An isoleucine juts from a helix near the start of this target, offering a greasy knob with acidic side chains close by. The target is a response regulator receiver protein from Methanomicrobiaceae, and the binder is a 78-residue minibinder.

Target sequence: MSGDVERSADDPVKILIVEDDAIIAMDMEQVLNGKGYKVVGRVDRGEKALDAVEEKKPDIVLMDINIKGSLNGIDVAKMLLNDIHIKVIYVTAYSDVNMKEKAFETEPVGYLIKPVRETELIDMIRQATGGDS

Starting binder: QKLPKELFKLLEEMGKELDEIPIKSVRSNIPYFIVRLEEAGYEESPIYKRLKELKNSNLSDEEKKKELKKIIEEVKNQ

Modelled complex:
Amino acid sequence: MSGDVERSADDPVKILIVEDDAIIAMDMEQVLNGKGYKVVGRVDRGEKALDAVEEKKPDIVLMDINIKGSLNGIDVAKMLLNDIHIKVIYVTAYSDVNMKEKAFETEPVGYLIKPVRETELIDMIRQATGGDS
Amino acid sequence: QKLPKELFKLLEEMGKELDEIPIKSVRSNIPYFIVRLEEAGYEESPIYKRLKELKNSNLSDEEKKKELKKIIEEVKNQ
Repeated sequence: MSGDVERSADDPVKILIVEDDAIIAMDMEQVLNGKGYKVVGRVDRGEKALDAVEEKKPDIVLMDINIKGSLNGIDVAKMLLNDIHIKVIYVTAYSDVNMKEKAFETEPVGYLIKPVRETELIDMIRQATGGDS
Repeated sequence: QKLPKELFKLLEEMGKELDEIPIKSVRSNIPYFIVRLEEAGYEESPIYKRLKELKNSNLSDEEKKKELKKIIEEVKNQ
């Protein structure tokens, strides 16, 4: 899988949204699809996030930390560390240093504090994919 | 006040979810919608001003939910 870092318009960047607020997740999907990305799923809990990654093979996971289930978003990201093709961008309300330090142990490509503007989100995704558009 | 279709749809979905979802969603929905209004250039609208006032208020999450429902119904009835 070492040659899969480049993307064309015919093979859009695939995004999984992990967010327990269904309204925010729905709106994020609409925004991202409108910008030429492919949202492959929306899930509201850690166990479903792991299943969706396995099934949908996203390039980017937009990861809230505080989600339903027994696994929070950091737990999920830890389980994804060995998959070199998946990049995590945290999108979360947590701004405190302790939580941020824990999140960065998972080597995310970004950490965005809610509420996130469309331009901030798009810029982060572009940086994570090396400007692939 | 007339909202773009996308924001009106978002507002409608907020109204449905507030009746059926834990009160804590109010903490994230109000700031999120405010940002969406800012991005659409609606900072001078009555709904924006009311939402900013609601966000900055000392009201409890339950009281904020009740006020948000009123705002949503008023917009739907315009």

Every structure and outcome here comes from computer prediction, and none is measured.

That knob is the target's I23. The binder's first helix lies along the target's I23, M26 and D27, while its second runs from D21 across to P115, R117 and E118. Each design is compared with the baseline, the best binder so far. Substitutions always refer to the binder.

## Design 1: E6M/L10M

Q: The binder's E6 has no lasting contact with the target, and L10 rests against the target's D27. Is E6M/L10M a good idea or a bad idea for binding?

A: Neither, really. Predicted binding holds steady, and the baseline stays. M10 keeps the D27 contact, while M6 only grazes the target's Q30 and V31. Methionine seems a fair stand-in for leucine here.

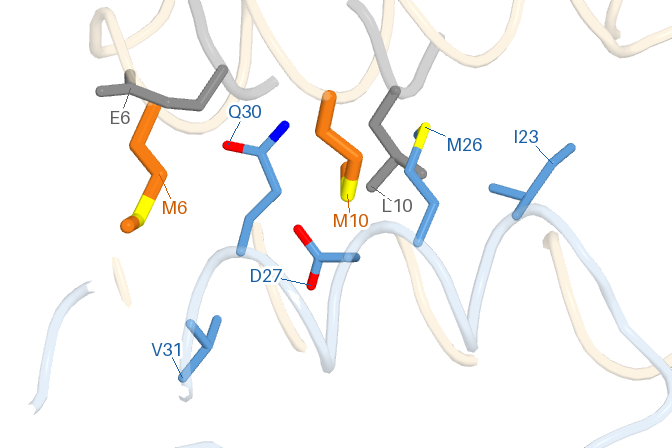
L10M and E6M near the target's D27, Q30 and V31, with old side chains gray, new ones orange and target residues blue. The close-ups each come from a single predicted structure, whose polar contacts are dashed; the text counts only contacts that most of the models share.

## Design 2: E6H/E39N

Q: E6 is unengaged. E39 lies against the target's R117 and E118, hydrogen bonding to the E118 backbone despite their matching charges. Would E6H/E39N strengthen the grip?

A: No, the predicted grip weakens. H6 finds no partner. N39 hydrogen bonds to E118 and removes the repulsion, but loses R117. Glutamate's longer reach may be worth its awkward charge.

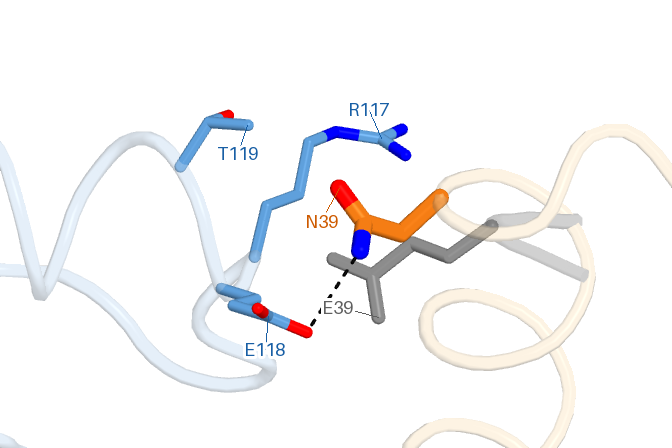
E39N beside the target's R117, E118 and T119.

## Design 3: N29P/P31G

Q: N29 hydrogen bonds to the target's D21, and P31 sits against its P115. Is N29P/P31G worth synthesizing for tighter binding?

A: No, it is predicted to bind far worse, with no reliable placement on the target. Proline cannot donate a hydrogen bond, and glycine has no ring to lay against P115. Either could also unsettle the second helix.

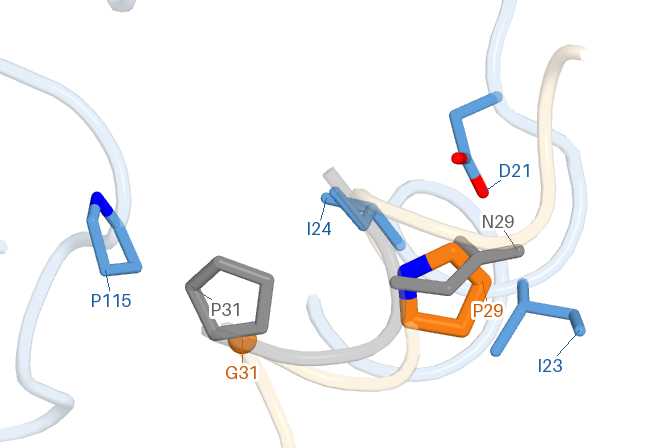
N29P and P31G near the target's D21, I23, I24 and P115.

## Design 4: M14I/Y32K

Q: M14 touches the target's I23. Y32 covers its I24 and D27 and hydrogen bonds to D27. Good idea or bad idea to try M14I/Y32K?

A: Bad idea; predicted binding drops sharply, and the binder has no clear docking position. Lysine could pair with D27 in principle, but lacks a broad ring to cover I24. The branched I14 may share the blame.

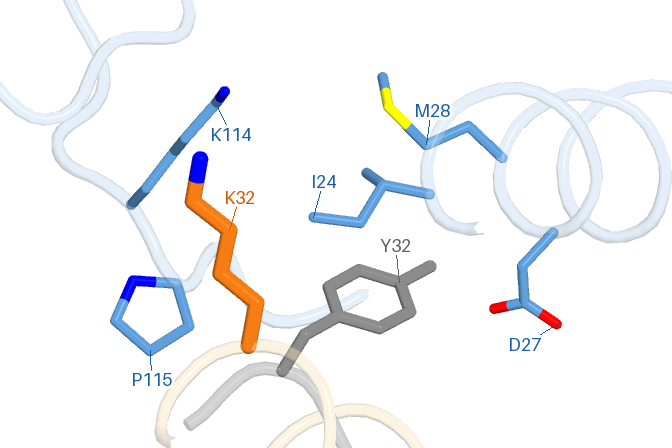
Y32K laid onto the baseline's pose, near the target's I24, D27 and M28.

## Design 5: Y32L/R36Y

Q: Y32 and R36 both engage the target's D27, by a hydrogen bond and a salt bridge respectively. Would Y32L/R36Y tighten the hold?

A: No, the modelled hold is far weaker, and the arrangement becomes uncertain. Leucine has no hydroxyl and tyrosine no positive charge, so D27 plausibly loses its polar partners.

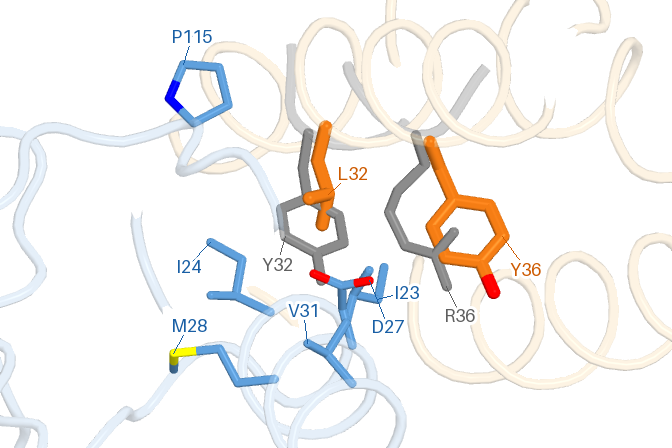
Y32L and R36Y near the target's I24, D27, M28 and V31.

## Design 6: E17R/E38M

Q: E17 leans on the target's I23, and E38 forms a salt bridge with its R117. Is E17R/E38M worth making?

A: No, expected binding is much poorer, with no trustworthy complex to inspect. Methionine cannot keep the salt bridge, and arginine puts a bulky charged group beside a hydrophobic knob. Either might be responsible.

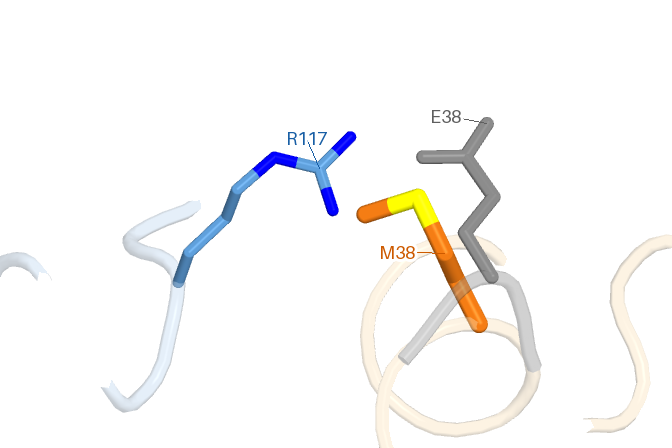
E38M laid onto the baseline's pose, beside the target's R117.

## Design 7: S25P/S28L

Q: S25 brushes the target's D21, and S28 hydrogen bonds to it. Is S25P/S28L good or bad for binding?

A: Bad; predicted affinity falls steeply, and the binder finds no convincing seat. Both small polar side chains near D21 become nonpolar. Leucine may crowd the aspartate, and proline may strain the local backbone.

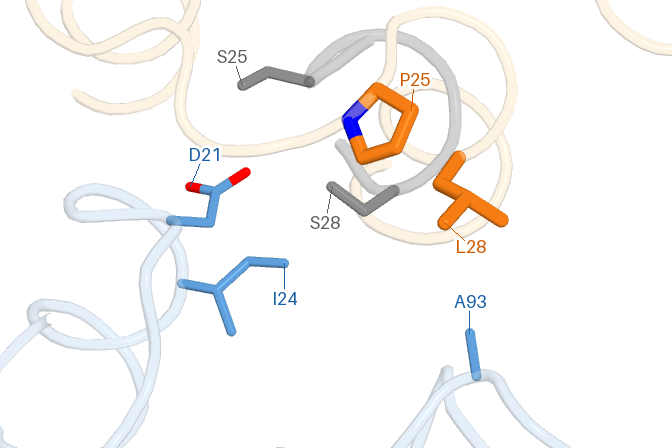
S28L and S25P laid onto the baseline's pose, near the target's D21, I24 and A93.

## Design 8: N29D/K76L

Q: N29 hydrogen bonds to the target's D21, while K76, in the fourth helix, stays clear of the target. Would N29D/K76L strengthen the grip?

A: Yes, predicted binding strengthens, and this becomes the baseline. The contacts don't explain it: D29 puts a negative charge near D21, L76 remains off the interface, and the binder's E17 slips back from I23. Either substitution might act through the binder's own fold.

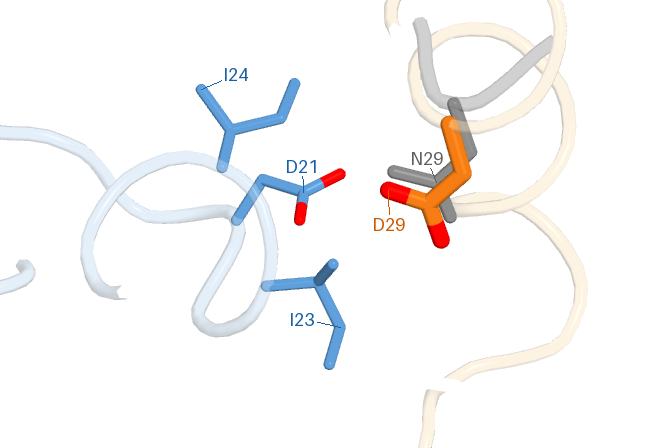
N29D beside the target's D21, I23 and I24.

## Design 9: M14F/E17I

Q: M14 rests on the target's I23, which E17 now only skims. Is M14F/E17I worth synthesizing?

A: Yes, likely worth it. Predicted binding improves, and both substitutions join N29D/K76L in the baseline. F14 and I17 both press against I23, and the binder's F33 now reaches it too. A more hydrophobic pocket probably suits the knob, though neither substitution can claim the gain alone.

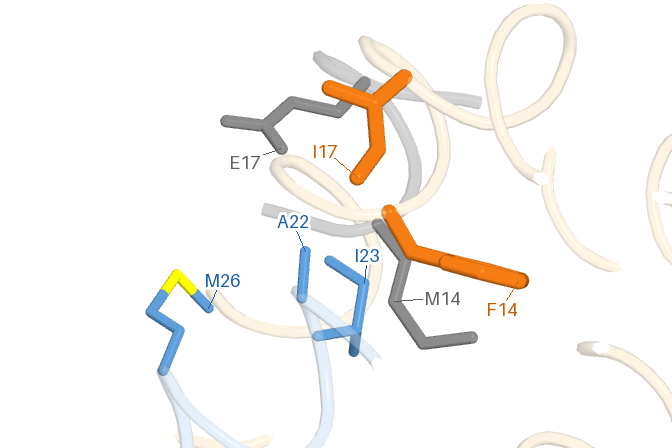
E17I and M14F around the target's A22, I23 and M26.

## Design 10: L10K/E38W

Q: L10 now touches the target's I23 and D27, and E38 still pairs with its R117. L10K/E38W: good idea or bad?

A: Bad idea; computed binding plunges, and no dependable pose emerges. Lysine brings charge to the edge of the hydrophobic pocket. Tryptophan, like methionine in design 6, gives up the R117 salt bridge, a possible common cause.

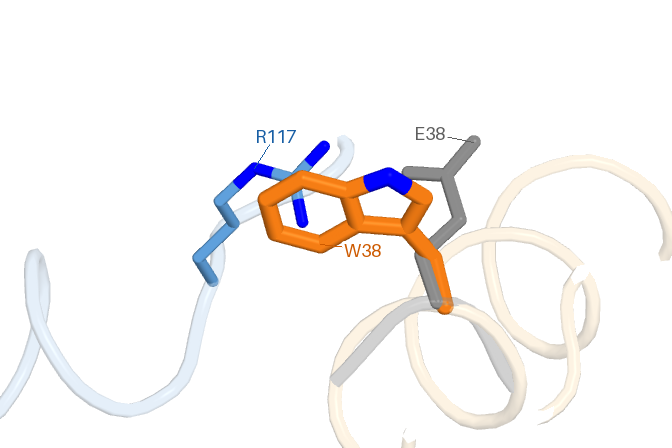
E38W laid onto the baseline's pose, beside the target's R117.

## Design 11: F14V/E39F

Q: F14 contacts the target's I23, and E39 spans its R117 and E118. Would F14V/E39F improve the hold?

A: No, the predicted hold weakens greatly. V14 still meets I23, but F39 leaves E118 to lie along P115, V116 and R117. The binder's I17 moves from I23 to M26, and both V35 and E38 lose R117. New hydrogen bonds join the binder's S28 to D21 and its E6 backbone to Q30, but apparently cannot make up for the shifted fit.

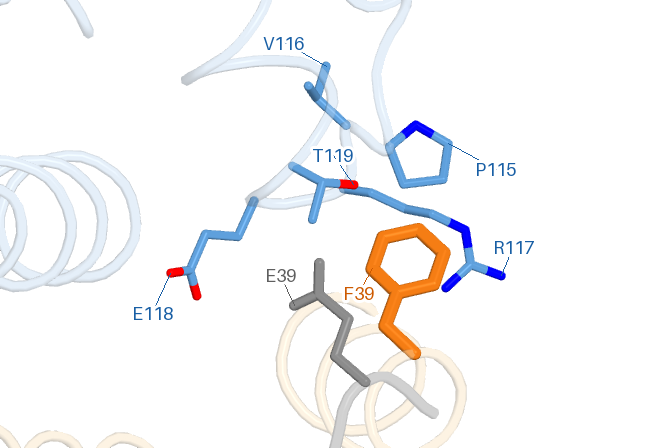
E39F beside the target's P115, V116, R117 and E118.

## Design 12: F33L/E39I

Q: F33 helps enclose the target's I23, and E39 hydrogen bonds to the backbone of its E118. Is F33L/E39I worth making?

A: No, it is expected to bind far worse, and its placement is unresolved. Isoleucine's side chain cannot make that hydrogen bond, and the smaller L33 may leave a gap near I23.

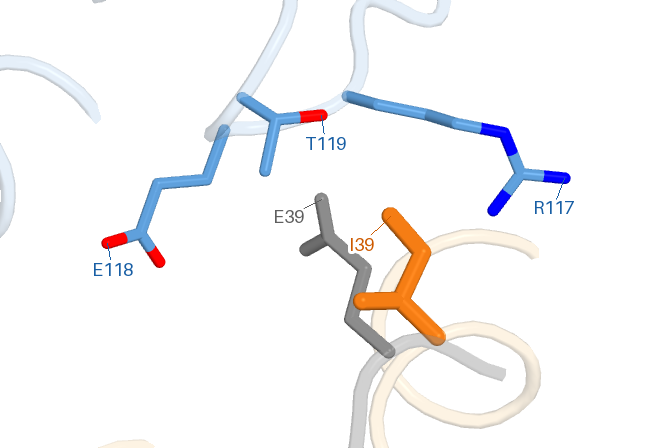
E39I beside the target's R117, E118 and T119.

## Design 13: E13D/F33Y

Q: E13 lies against the target's M26, and F33 against its I23. Is E13D/F33Y a good or bad move?

A: A bad one; predicted binding drops a long way. D13 keeps M26, while Y33 makes only glancing contact with I23. That modest change hardly explains so large a fall. Perhaps the hydroxyl fits poorly among nonpolar neighbors, or aspartate weakens the first helix.

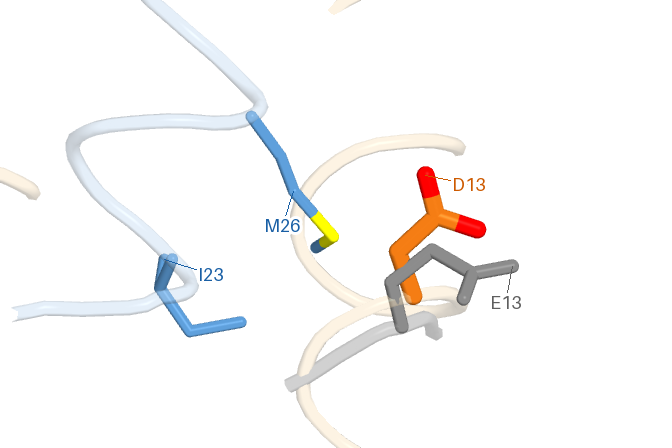
E13D near the target's I23 and M26.

## Design 14: F14M/L18I

Q: F14 sits against the target's I23, and L18 has no regular target contact. Would F14M/L18I strengthen the grip?

A: Yes, the modelled grip strengthens, making this the baseline. The restored M14 touches I23, I18 stays off the interface, and the binder's F33 loses its I23 contact. No new contact explains the gain, though flexible methionine or a repacked core may improve the fit. The gain in design 9 may therefore owe more to I17 than to F14.

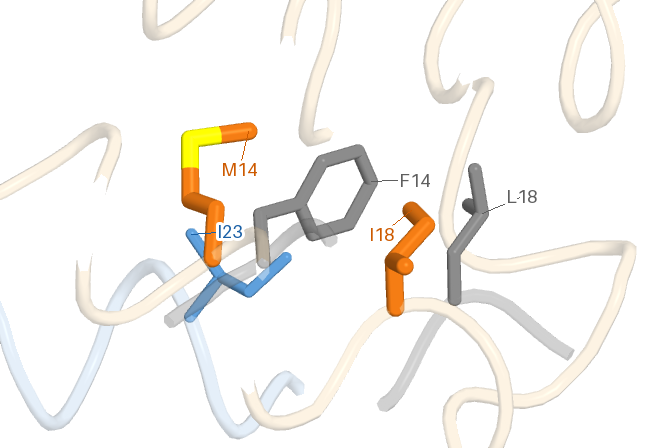
F14M and L18I near the target's I23.

## Design 15: E6K/S45A

Q: Neither E6 nor the loop residue S45 consistently touches the target. Is E6K/S45A worth synthesizing?

A: No, it is predicted to bind worse. K6 just reaches the target's Q30 and E118, and A45 touches nothing on the target. These contacts offer no clear reason for the loss.

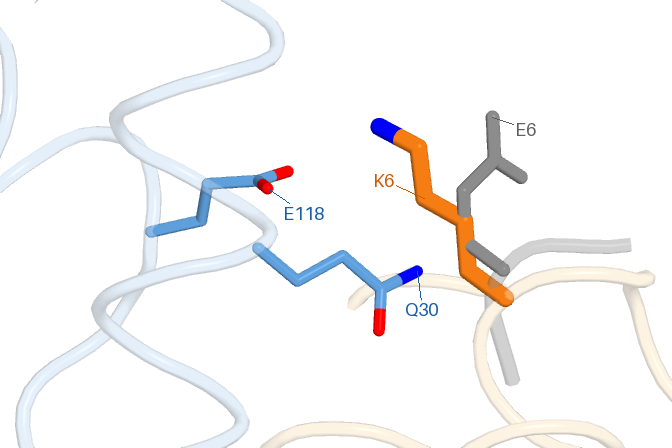
E6K near the target's Q30 and E118.

## Design 16: D29F/Y32D

Q: D29 sits near the target's D21 and touches its I23. Y32 covers I24 and hydrogen bonds to D27. Good idea or bad idea to try D29F/Y32D?

A: Bad idea; predicted affinity collapses, leaving no settled binding mode. Aspartate at 32 would face the negative D27 and leave I24 uncovered. Phenylalanine may also be too large for position 29.

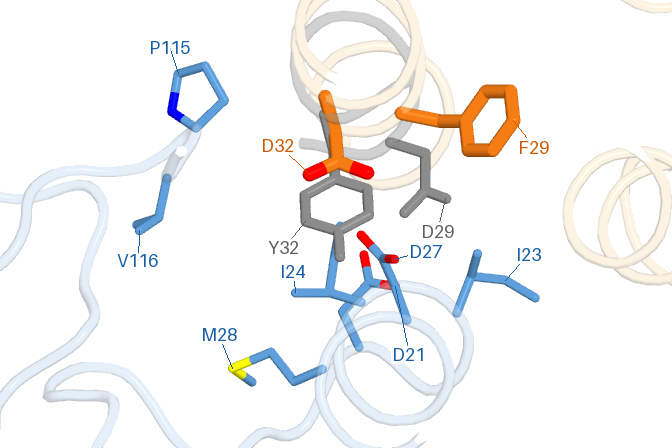
Y32D and D29F near the target's D21, I23, I24 and D27.

## Design 17: P31I/Y32D

Q: P31 meets the target's P115, next to where Y32 engages I24 and D27. Would P31I/Y32D tighten the hold?

A: No, the expected hold is far weaker, and the docking is again uncertain. Y32D recurs with a different partner and a similar result, which points toward the lost tyrosine, although P31I could be harmful too.

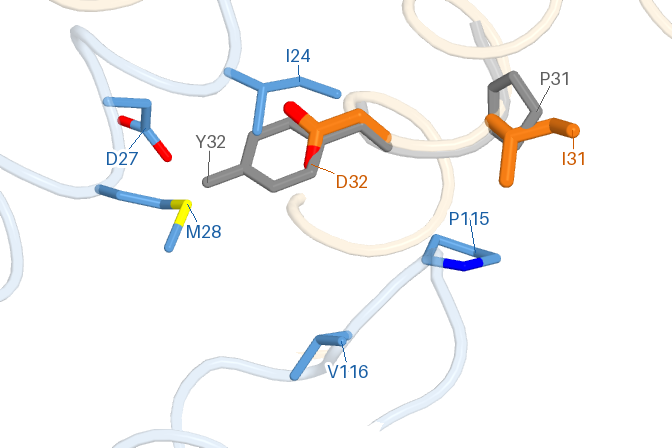
Y32D and P31I laid onto the baseline's pose, near the target's I24, D27 and P115.

## What this target wants

The best binder is design 14, which carries E17I/L18I/N29D/K76L relative to the start. It is predicted to bind far better than the starting design, with a confidently modelled interface.

Final binder: QKLPKELFKLLEEMGKIIDEIPIKSVRSDIPYFIVRLEEAGYEESPIYKRLKELKNSNLSDEEKKKELKKIIEEVLNQ

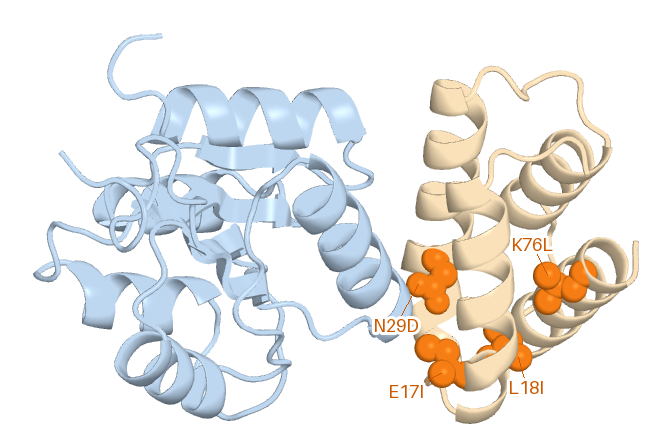
The final complex, with the target pale blue, the binder pale orange and side chains that differ from the start as orange spheres.

The predictions favor a hydrophobic pocket around the target's I23, formed by the binder's M14, I17 and I21, with D29 alongside. Farther along the first helix, L10 meets the target's D27, E13 its M26 and K9 its Q30. Leucine or methionine appears acceptable at 10.

At the target's D27, they favor tyrosine at binder position 32, with a ring for I24 and a hydroxyl for the aspartate, and arginine at 36, which forms salt bridges to both D27 and E118. On the target's P115 to E118 stretch, they favor compact nonpolar P31 and V35, a glutamate at 38 to pair with R117, and another at 39 to reach R117 and the E118 backbone.

The predictions argue against replacing Y32, E38 or E39, changing P31 or F33, or putting proline and bulky nonpolar groups near the target's D21. Because substitutions always come in pairs here, these warnings about single positions are inferences. Matching charges need not be removed on sight: the best predicted binder keeps D29 near the target's D21 and E39 near its E118.